Fitting a nanobody to signal peptidase I

How do you grip a surface where greasy side chains, charged groups and exposed backbone lie side by side? Covering the greasy parts pays, but any polar group stripped of water needs a new partner. That is the problem at this site on signal peptidase I, the enzyme that cuts signal peptides from exported proteins.

Here is the target: MSARTAPTRDSPWRRAWRTWILGALLPVWGLTTFGGTLARVDGDSMNETLRSGDVLLLLKYPRWLRAWGLSGVYPRRGDLVVFKGPQDSDYSYETLWGVRHRPYNIKRVLALAGDTVAVRDGRVEVNGRALLERYASEGFVSDQAAIRVPPGHLWVMGDNRRLGESLDSRAYGPVALRDVAGPADLRLWPRPGLIPR

And here is the starting nanobody: ELQLVESGGGLVQAGGSLTVSCAASGSIRSITAMGWSRQAPGKERELVAEIFSKQKIHYADTVKGRFTISRDNAKNTLYLQMNSLKPEDTAMYYCAALQYKSFGLGNKKYWGQGTQVTVSG

Predicted starting complex, target first:
Amino acid sequence: MSARTAPTRDSPWRRAWRTWILGALLPVWGLTTFGGTLARVDGDSMNETLRSGDVLLLLKYPRWLRAWGLSGVYPRRGDLVVFKGPQDSDYSYETLWGVRHRPYNIKRVLALAGDTVAVRDGRVEVNGRALLERYASEGFVSDQAAIRVPPGHLWVMGDNRRLGESLDSRAYGPVALRDVAGPADLRLWPRPGLIPR
Amino acid sequence: ELQLVESGGGLVQAGGSLTVSCAASGSIRSITAMGWSRQAPGKERELVAEIFSKQKIHYADTVKGRFTISRDNAKNTLYLQMNSLKPEDTAMYYCAALQYKSFGLGNKKYWGQGTQVTVSG
């Protein structure tokens, strides 16, 4: 008389819950918590690269690589960064409900620590060499004497170069790397894709 | 939305003085910088003065020493005191304000309707 093998049963609820929690909800939570966040562009300072109403995916991995000593190259000249303006500048603050805070902003990195930045004849110069700025709107840019970017800092400007459209390093000076929240490489809305450099 | 209303323009003889003002209303809590620009007939709009704080003021070279910008934060009013006026100062003068957006990324600039300043002589 051969013994019959009892059927093995997986609980449909245990399998489904484990599948959706471990296969979907946890990866989504992990990605949103450690991988990236969503942000909306509200304003014209980065026209025409980014327009008001654009929704971006802001990736967090460059901050982790930098904190671990693994990133040698972020941020680079020409990268878009999300950051808080300098703490020592009133230009970095706004008041909401009677409380001062430093809102996040988005600008393009034009110069890195050790670079010299100037504006001559309406053109931005880095280390004495005029930049070819395909992303910049046509407009007037006031001349500015050469400034050396301190260690651990970036020089940032908006792509909208029309008169007074961007509040950036021209007003509040260099931005500290510690205040950089991350890159802005991906647009999700209205047209998904990489943001043109 | 933030609204800007200029006033105080008019006709002034060369060498005279005039003060223009700009009242801000609406969403005023997030104004971080204000300024004056002007546009003469047939010319592009040019920056005249910007104020970011009492210590950070920028003037165009053509108006340095003659014009003074100031801001009354209690009244949310921007002033431009214009002294030693010249005929080339004749233009439409526009007030502008620049806001951070608390719930988004970027800056947005708002313009007033303008006030005419005419310098005769």

Numbering is sequential along each chain and follows no antibody scheme. Every structure is predicted, and every effect is computed from the modelled interface, not measured.

Round one, S53→A + L98→Y, probably impairs predicted binding. In the starting binder, CDR2's S53 rests on target Y91, and CDR3's L98 on target E165 and L167. The variant cannot be placed reliably. Tyrosine may be too bulky, but either substitution could be responsible, and we keep neither.

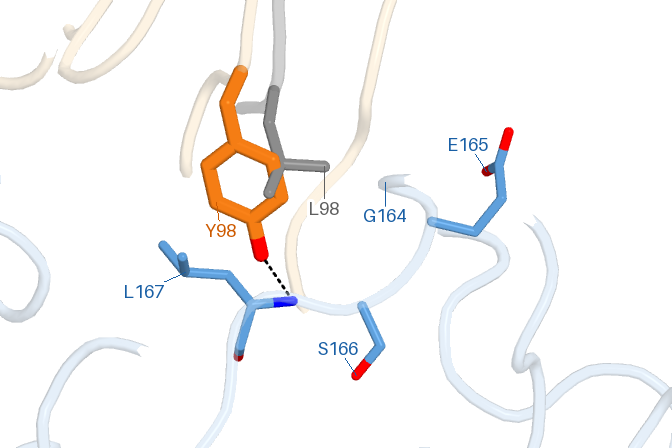
L98→Y beside target G164, E165, S166 and L167, with the old side chain gray, the new one orange and target residues blue. These views use one predicted model apiece and draw its polar contacts as dashes; the text counts only contacts that most of the models share.

In round two, upon T32→V + N107→E, the complex is predicted to form more readily. In CDR1, threonine only grazes target L167, whereas nonpolar valine settles against it and Y91. In CDR3, glutamate keeps the backbone bonds to target D44 and L167 and turns a hydrogen bond with target K107 into a salt bridge. Either change could help, and this variant becomes the current lead.

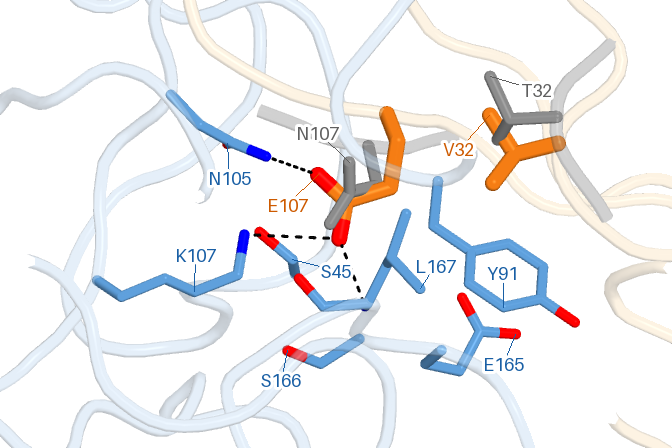
N107→E and T32→V among target S45, Y91, N105, K107, E165, S166 and L167.

Round three, K108→R, leaves predicted affinity about level. The lysine skims target D44, while arginine hydrogen-bonds to target S52. Binder E107 loses its backbone bond to target D44, however, so gains and losses may cancel. The current lead stands.

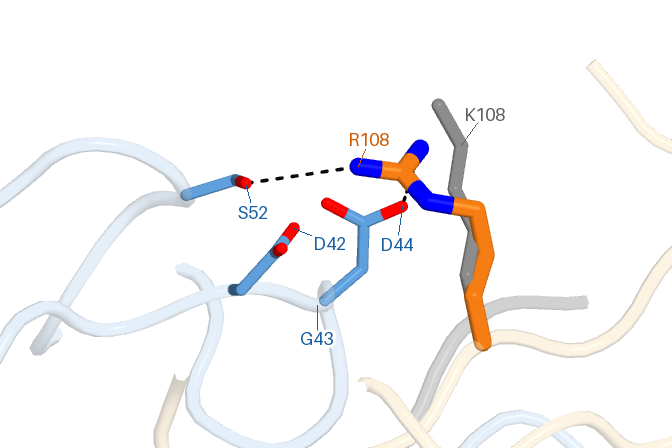
K108→R near target D42, G43, D44 and S52.

Round four's K56→R + K109→L variant is expected to bind about as well as the current lead. Binder position 56 trades contact with target Y91 for a salt bridge to D90. Leucine still touches target G164 but gives up the hydrogen bond to the backbone of target L163. Neither substitution is kept here.

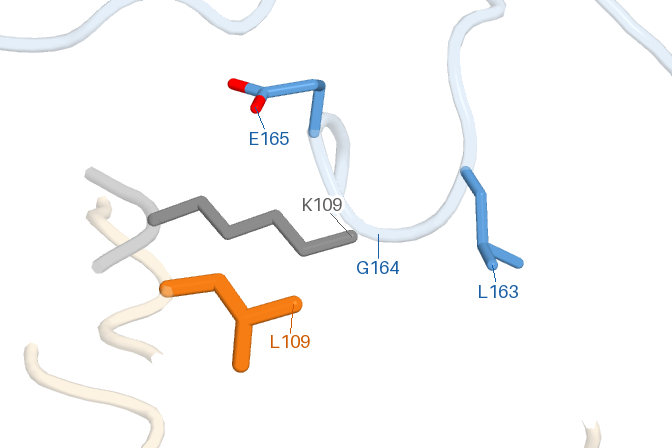
K109→L beside target L163, G164 and E165.

Round five, S30→E + S102→R + K109→L, is a probable improvement in modelled binding. Both serines hydrogen-bond to target E94. In their place, E30 lies against target T95 and bonds to its backbone, while R102 leans on target L96. Binder L109 again touches target G164. We cannot divide the credit, and all three enter the current lead.

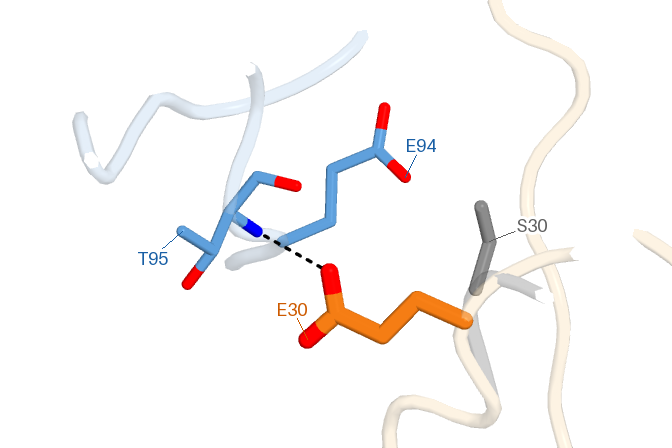
S30→E near target E94 and T95, with the old binder laid onto the new pose.

In round six, upon L105→N, the complex is predicted to form far less readily. This CDR3 leucine nestles among target A39, V82, Y104 and I106, while its backbone pairs with that of target R40 and D42. With asparagine, no dependable pose emerges. The two are similar in size, so the likely cost is putting a polar amide in a greasy pocket. Leucine stays.

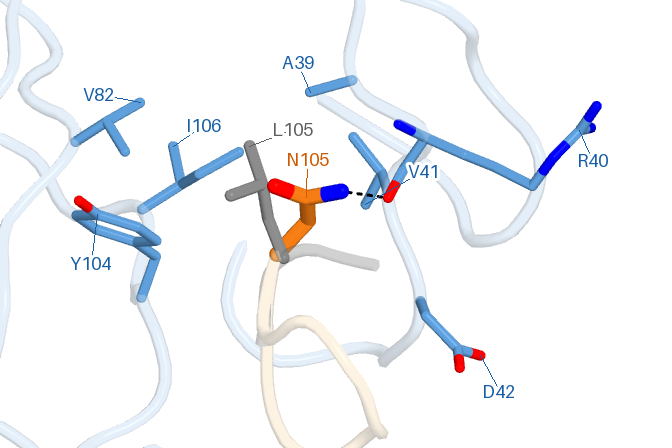
L105→N among target A39, R40, V41, D42, V82, Y104 and I106.

Round seven, K54→N + L105→N + G106→L, brings a large loss of predicted affinity. Beforehand, binder K54 sits by the like-charged target R100, and G106 brushes target D42, Y104 and N105. Afterward, the placement is uncertain. L105→N is damaging enough alone, so we learn little about its companions, and all are dropped.

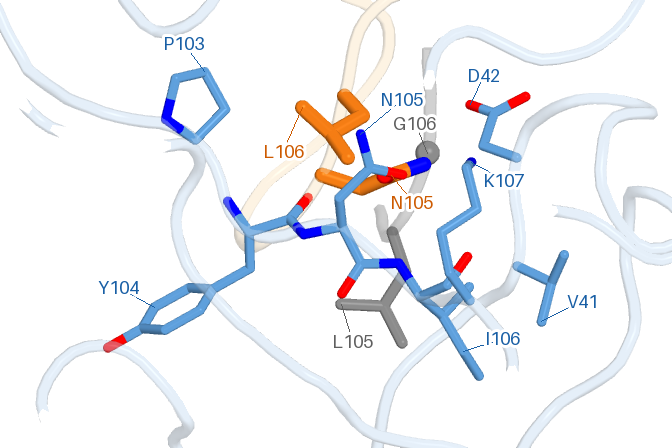
L105→N and G106→L, laid onto the earlier design's pose, with target V41, D42, P103, Y104, N105, I106 and K107.

Round eight returns to K108→R, and the variant is predicted to bind more strongly than the current lead. Here the lysine forms a salt bridge with target D44. Arginine bridges to target D42 instead and also hydrogen-bonds to S52, as its broad guanidinium group allows. Round three shows no such bridge, which suggests that the value of this substitution depends on the rest of the binder. We carry R108 forward.

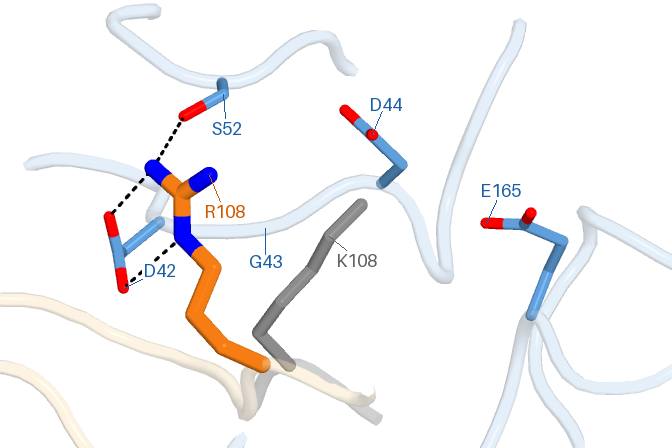
K108→R with target D42, G43, D44, S52 and E165.

Round nine, R29→F, is probably a wash for predicted binding. The CDR1 arginine forms a salt bridge with target E94, and phenylalanine finds no lasting partner. That bridge seems to be worth little, perhaps because water competes for both charges. The current lead is unchanged.

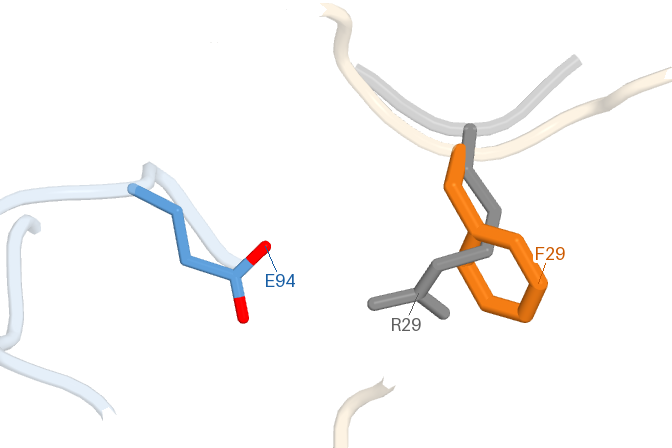
R29→F near target E94.

In round ten, upon R29→F + F103→G, the complex is expected to form about as readily. The bridge to target E94 goes again, and binder position 103 only grazes target R40, with or without its ring. The ring appears dispensable, but we adopt neither substitution.

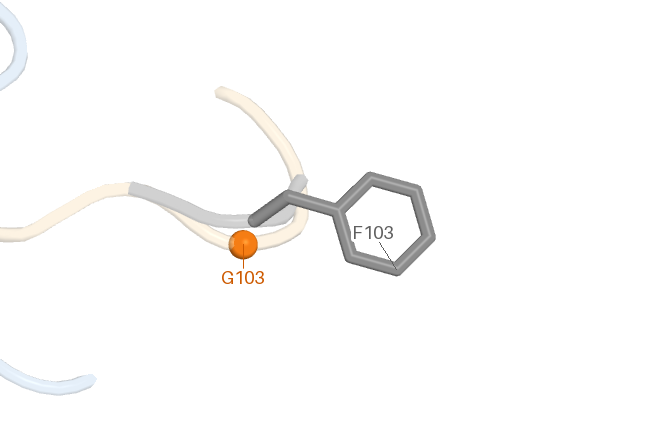
F103→G, with no target residue close enough to be drawn.

Round eleven, K56→Y + L105→Y, sharply lowers predicted affinity. In the current lead, K56 forms a salt bridge with target D90, and L105 sits against target A39, V82 and I106. The variant has no trustworthy pose and is discarded. Tyrosine may overfill the pocket, though removing the lysine's charge could also matter.

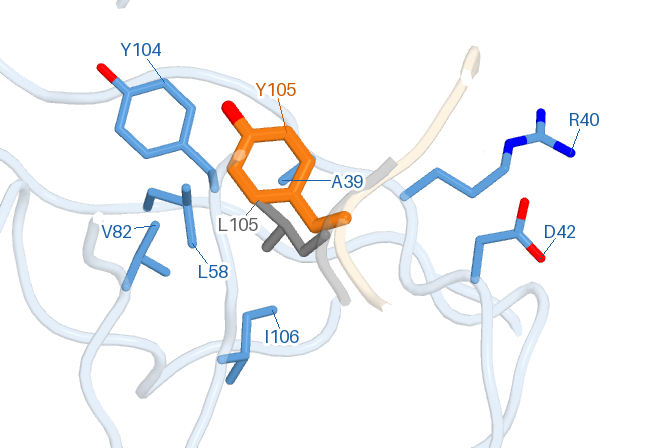
L105→Y among target A39, R40, D42, L58, V82, Y104 and I106.

Round twelve's L98→V + L105→H variant is modelled as a far weaker binder than the current lead. Binder L98 lies against target Y91 and L167, which the shorter valine may not reach, and histidine would bring a polar ring to L105's pocket. These remain guesses, since the variant cannot be positioned with confidence. Both leucines stay.

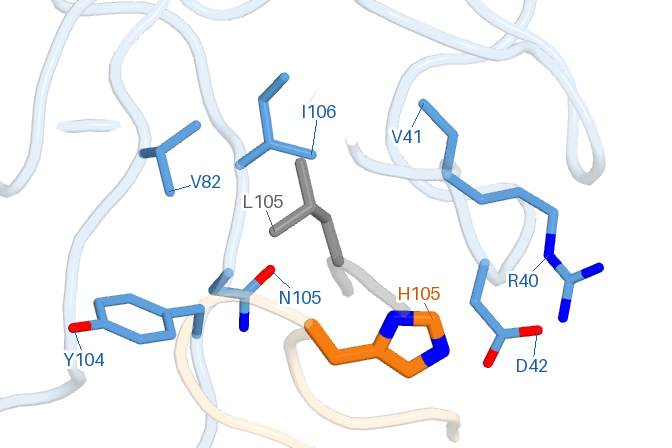
L105→H, laid onto the earlier design's pose, with target R40, V41, D42, V82, Y104, N105 and I106.

Round thirteen, E30→D + F52→L, is predicted to impair binding severely. Aspartate keeps the bond to the backbone of target T95, but the shorter acid sits close to target E94, where repulsion is plausible. Leucine touches target D90 and Y91, as phenylalanine does, though it offers less surface. Either could contribute, and we keep neither.

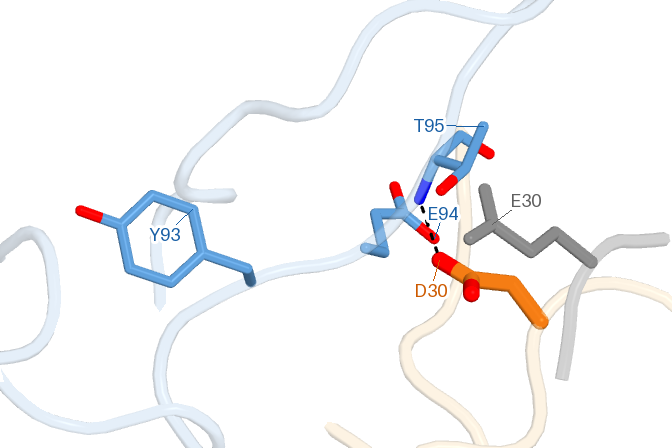
E30→D beside target Y93, E94 and T95.

In round fourteen, upon V32→D + K101→R, the modelled complex forms less readily. Valine by now rests on target Y93 and E94, whereas aspartate hardly reaches target Y91 and L167. Arginine adds a salt bridge to the existing contact with target D42, but binder E30 loses its bond to target T95. A charge at 32 may unsettle CDR1, and the current lead holds.

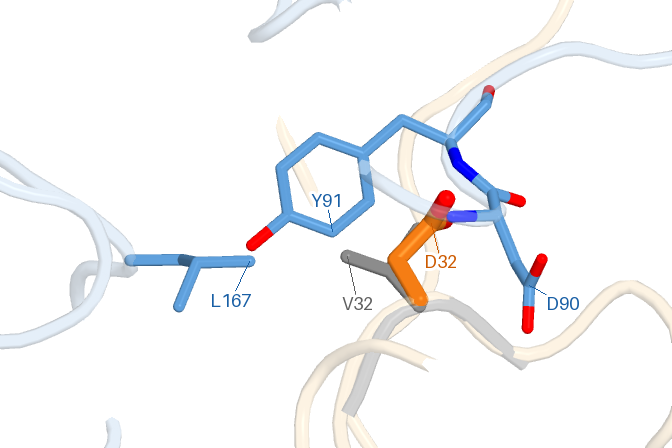
V32→D near target D90, Y91 and L167, with the old binder laid onto the new pose.

Round fifteen, R29→K + E30→H + K56→D, produces a steep fall in predicted affinity. Position 29 loses its bridge to target E94, histidine lets go of target T95, and position 56 now faces target D90 with a like charge. Any of these might count, and all are set aside.

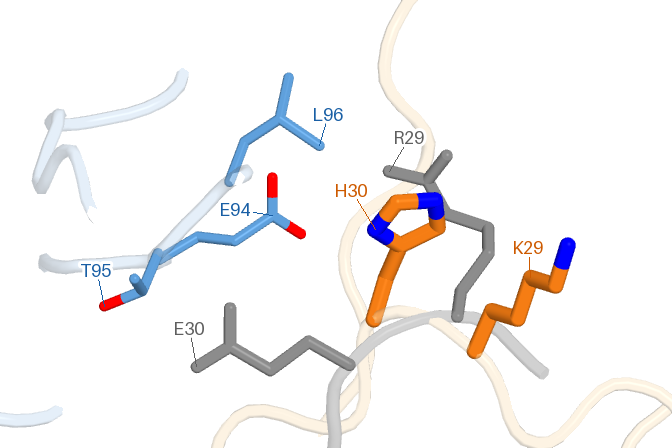
E30→H and R29→K near target E94, T95 and L96.

Round sixteen's F52→N variant is expected to bind more weakly than the current lead. Phenylalanine spans target D90 and Y91, while asparagine touches only Y91, and the binder's framework E44 no longer rests against target F140 and S142. A broad ring seems to suit this patch better than a small amide, so F52 stays.

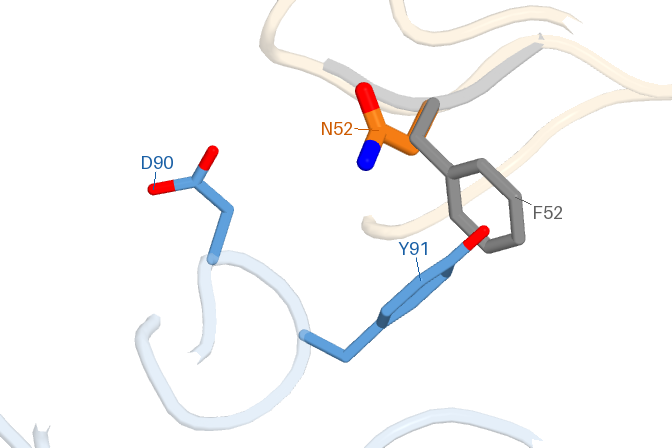
F52→N beside target D90 and Y91, with the old binder laid onto the new pose.

Round seventeen, E30→H, is a major impairment of predicted binding, and we reject it. Glutamate holds the backbone of target T95, while histidine merely brushes target E94. This substitution alone could therefore account for round fifteen. Together with the aspartate variant, it suggests that position 30 does best reaching target T95 without crowding a negative charge against E94.

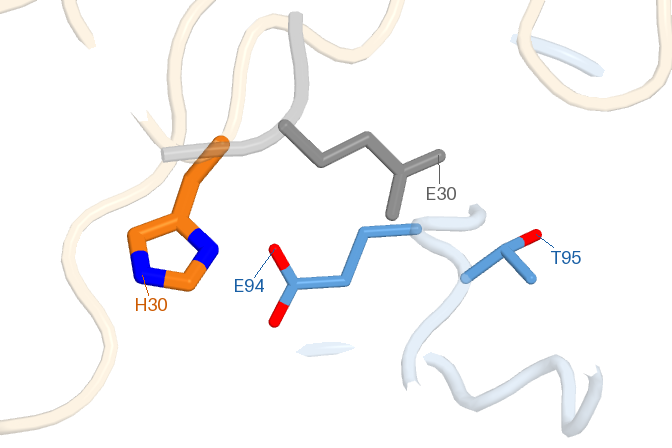
E30→H near target E94 and T95.

The best design overall comes from round eight. It carries S30→E + T32→V + S102→R + N107→E + K108→R + K109→L, has a confidently modelled interface, and is predicted to bind far better than the start.

Here is its sequence: ELQLVESGGGLVQAGGSLTVSCAASGSIREIVAMGWSRQAPGKERELVAEIFSKQKIHYADTVKGRFTISRDNAKNTLYLQMNSLKPEDTAMYYCAALQYKRFGLGERLYWGQGTQVTVSG

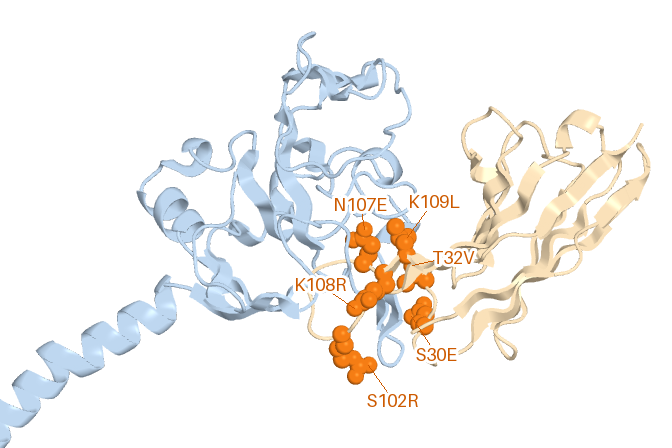
The whole final complex, with the target pale blue, the binder pale orange and the side chains that differ from the start as orange spheres.

So what does this target want? In CDR3, the predictions favor leucine at 105, set against target A39, V82 and I106, with its backbone paired to target R40 and D42. Nearby they favor complementary charges: arginine at 108 for target D42 and S52, and glutamate at 107 for target K107. Along the target stretch from D90 to T95, they favor glutamate at binder position 30, a small nonpolar residue at 32 and an aromatic ring at 52, supported by L98 and a positive charge at 56. The evidence for 32, 56, 98 and 107 is softer, because those positions change only alongside others, while 29 and 103 look tolerant.

The predictions argue against polar or oversized residues at 105, histidine at 30 and a small amide at 52. More tentatively, they disfavor aspartate at 30, 32 or 56, facing a surface that is already acidic.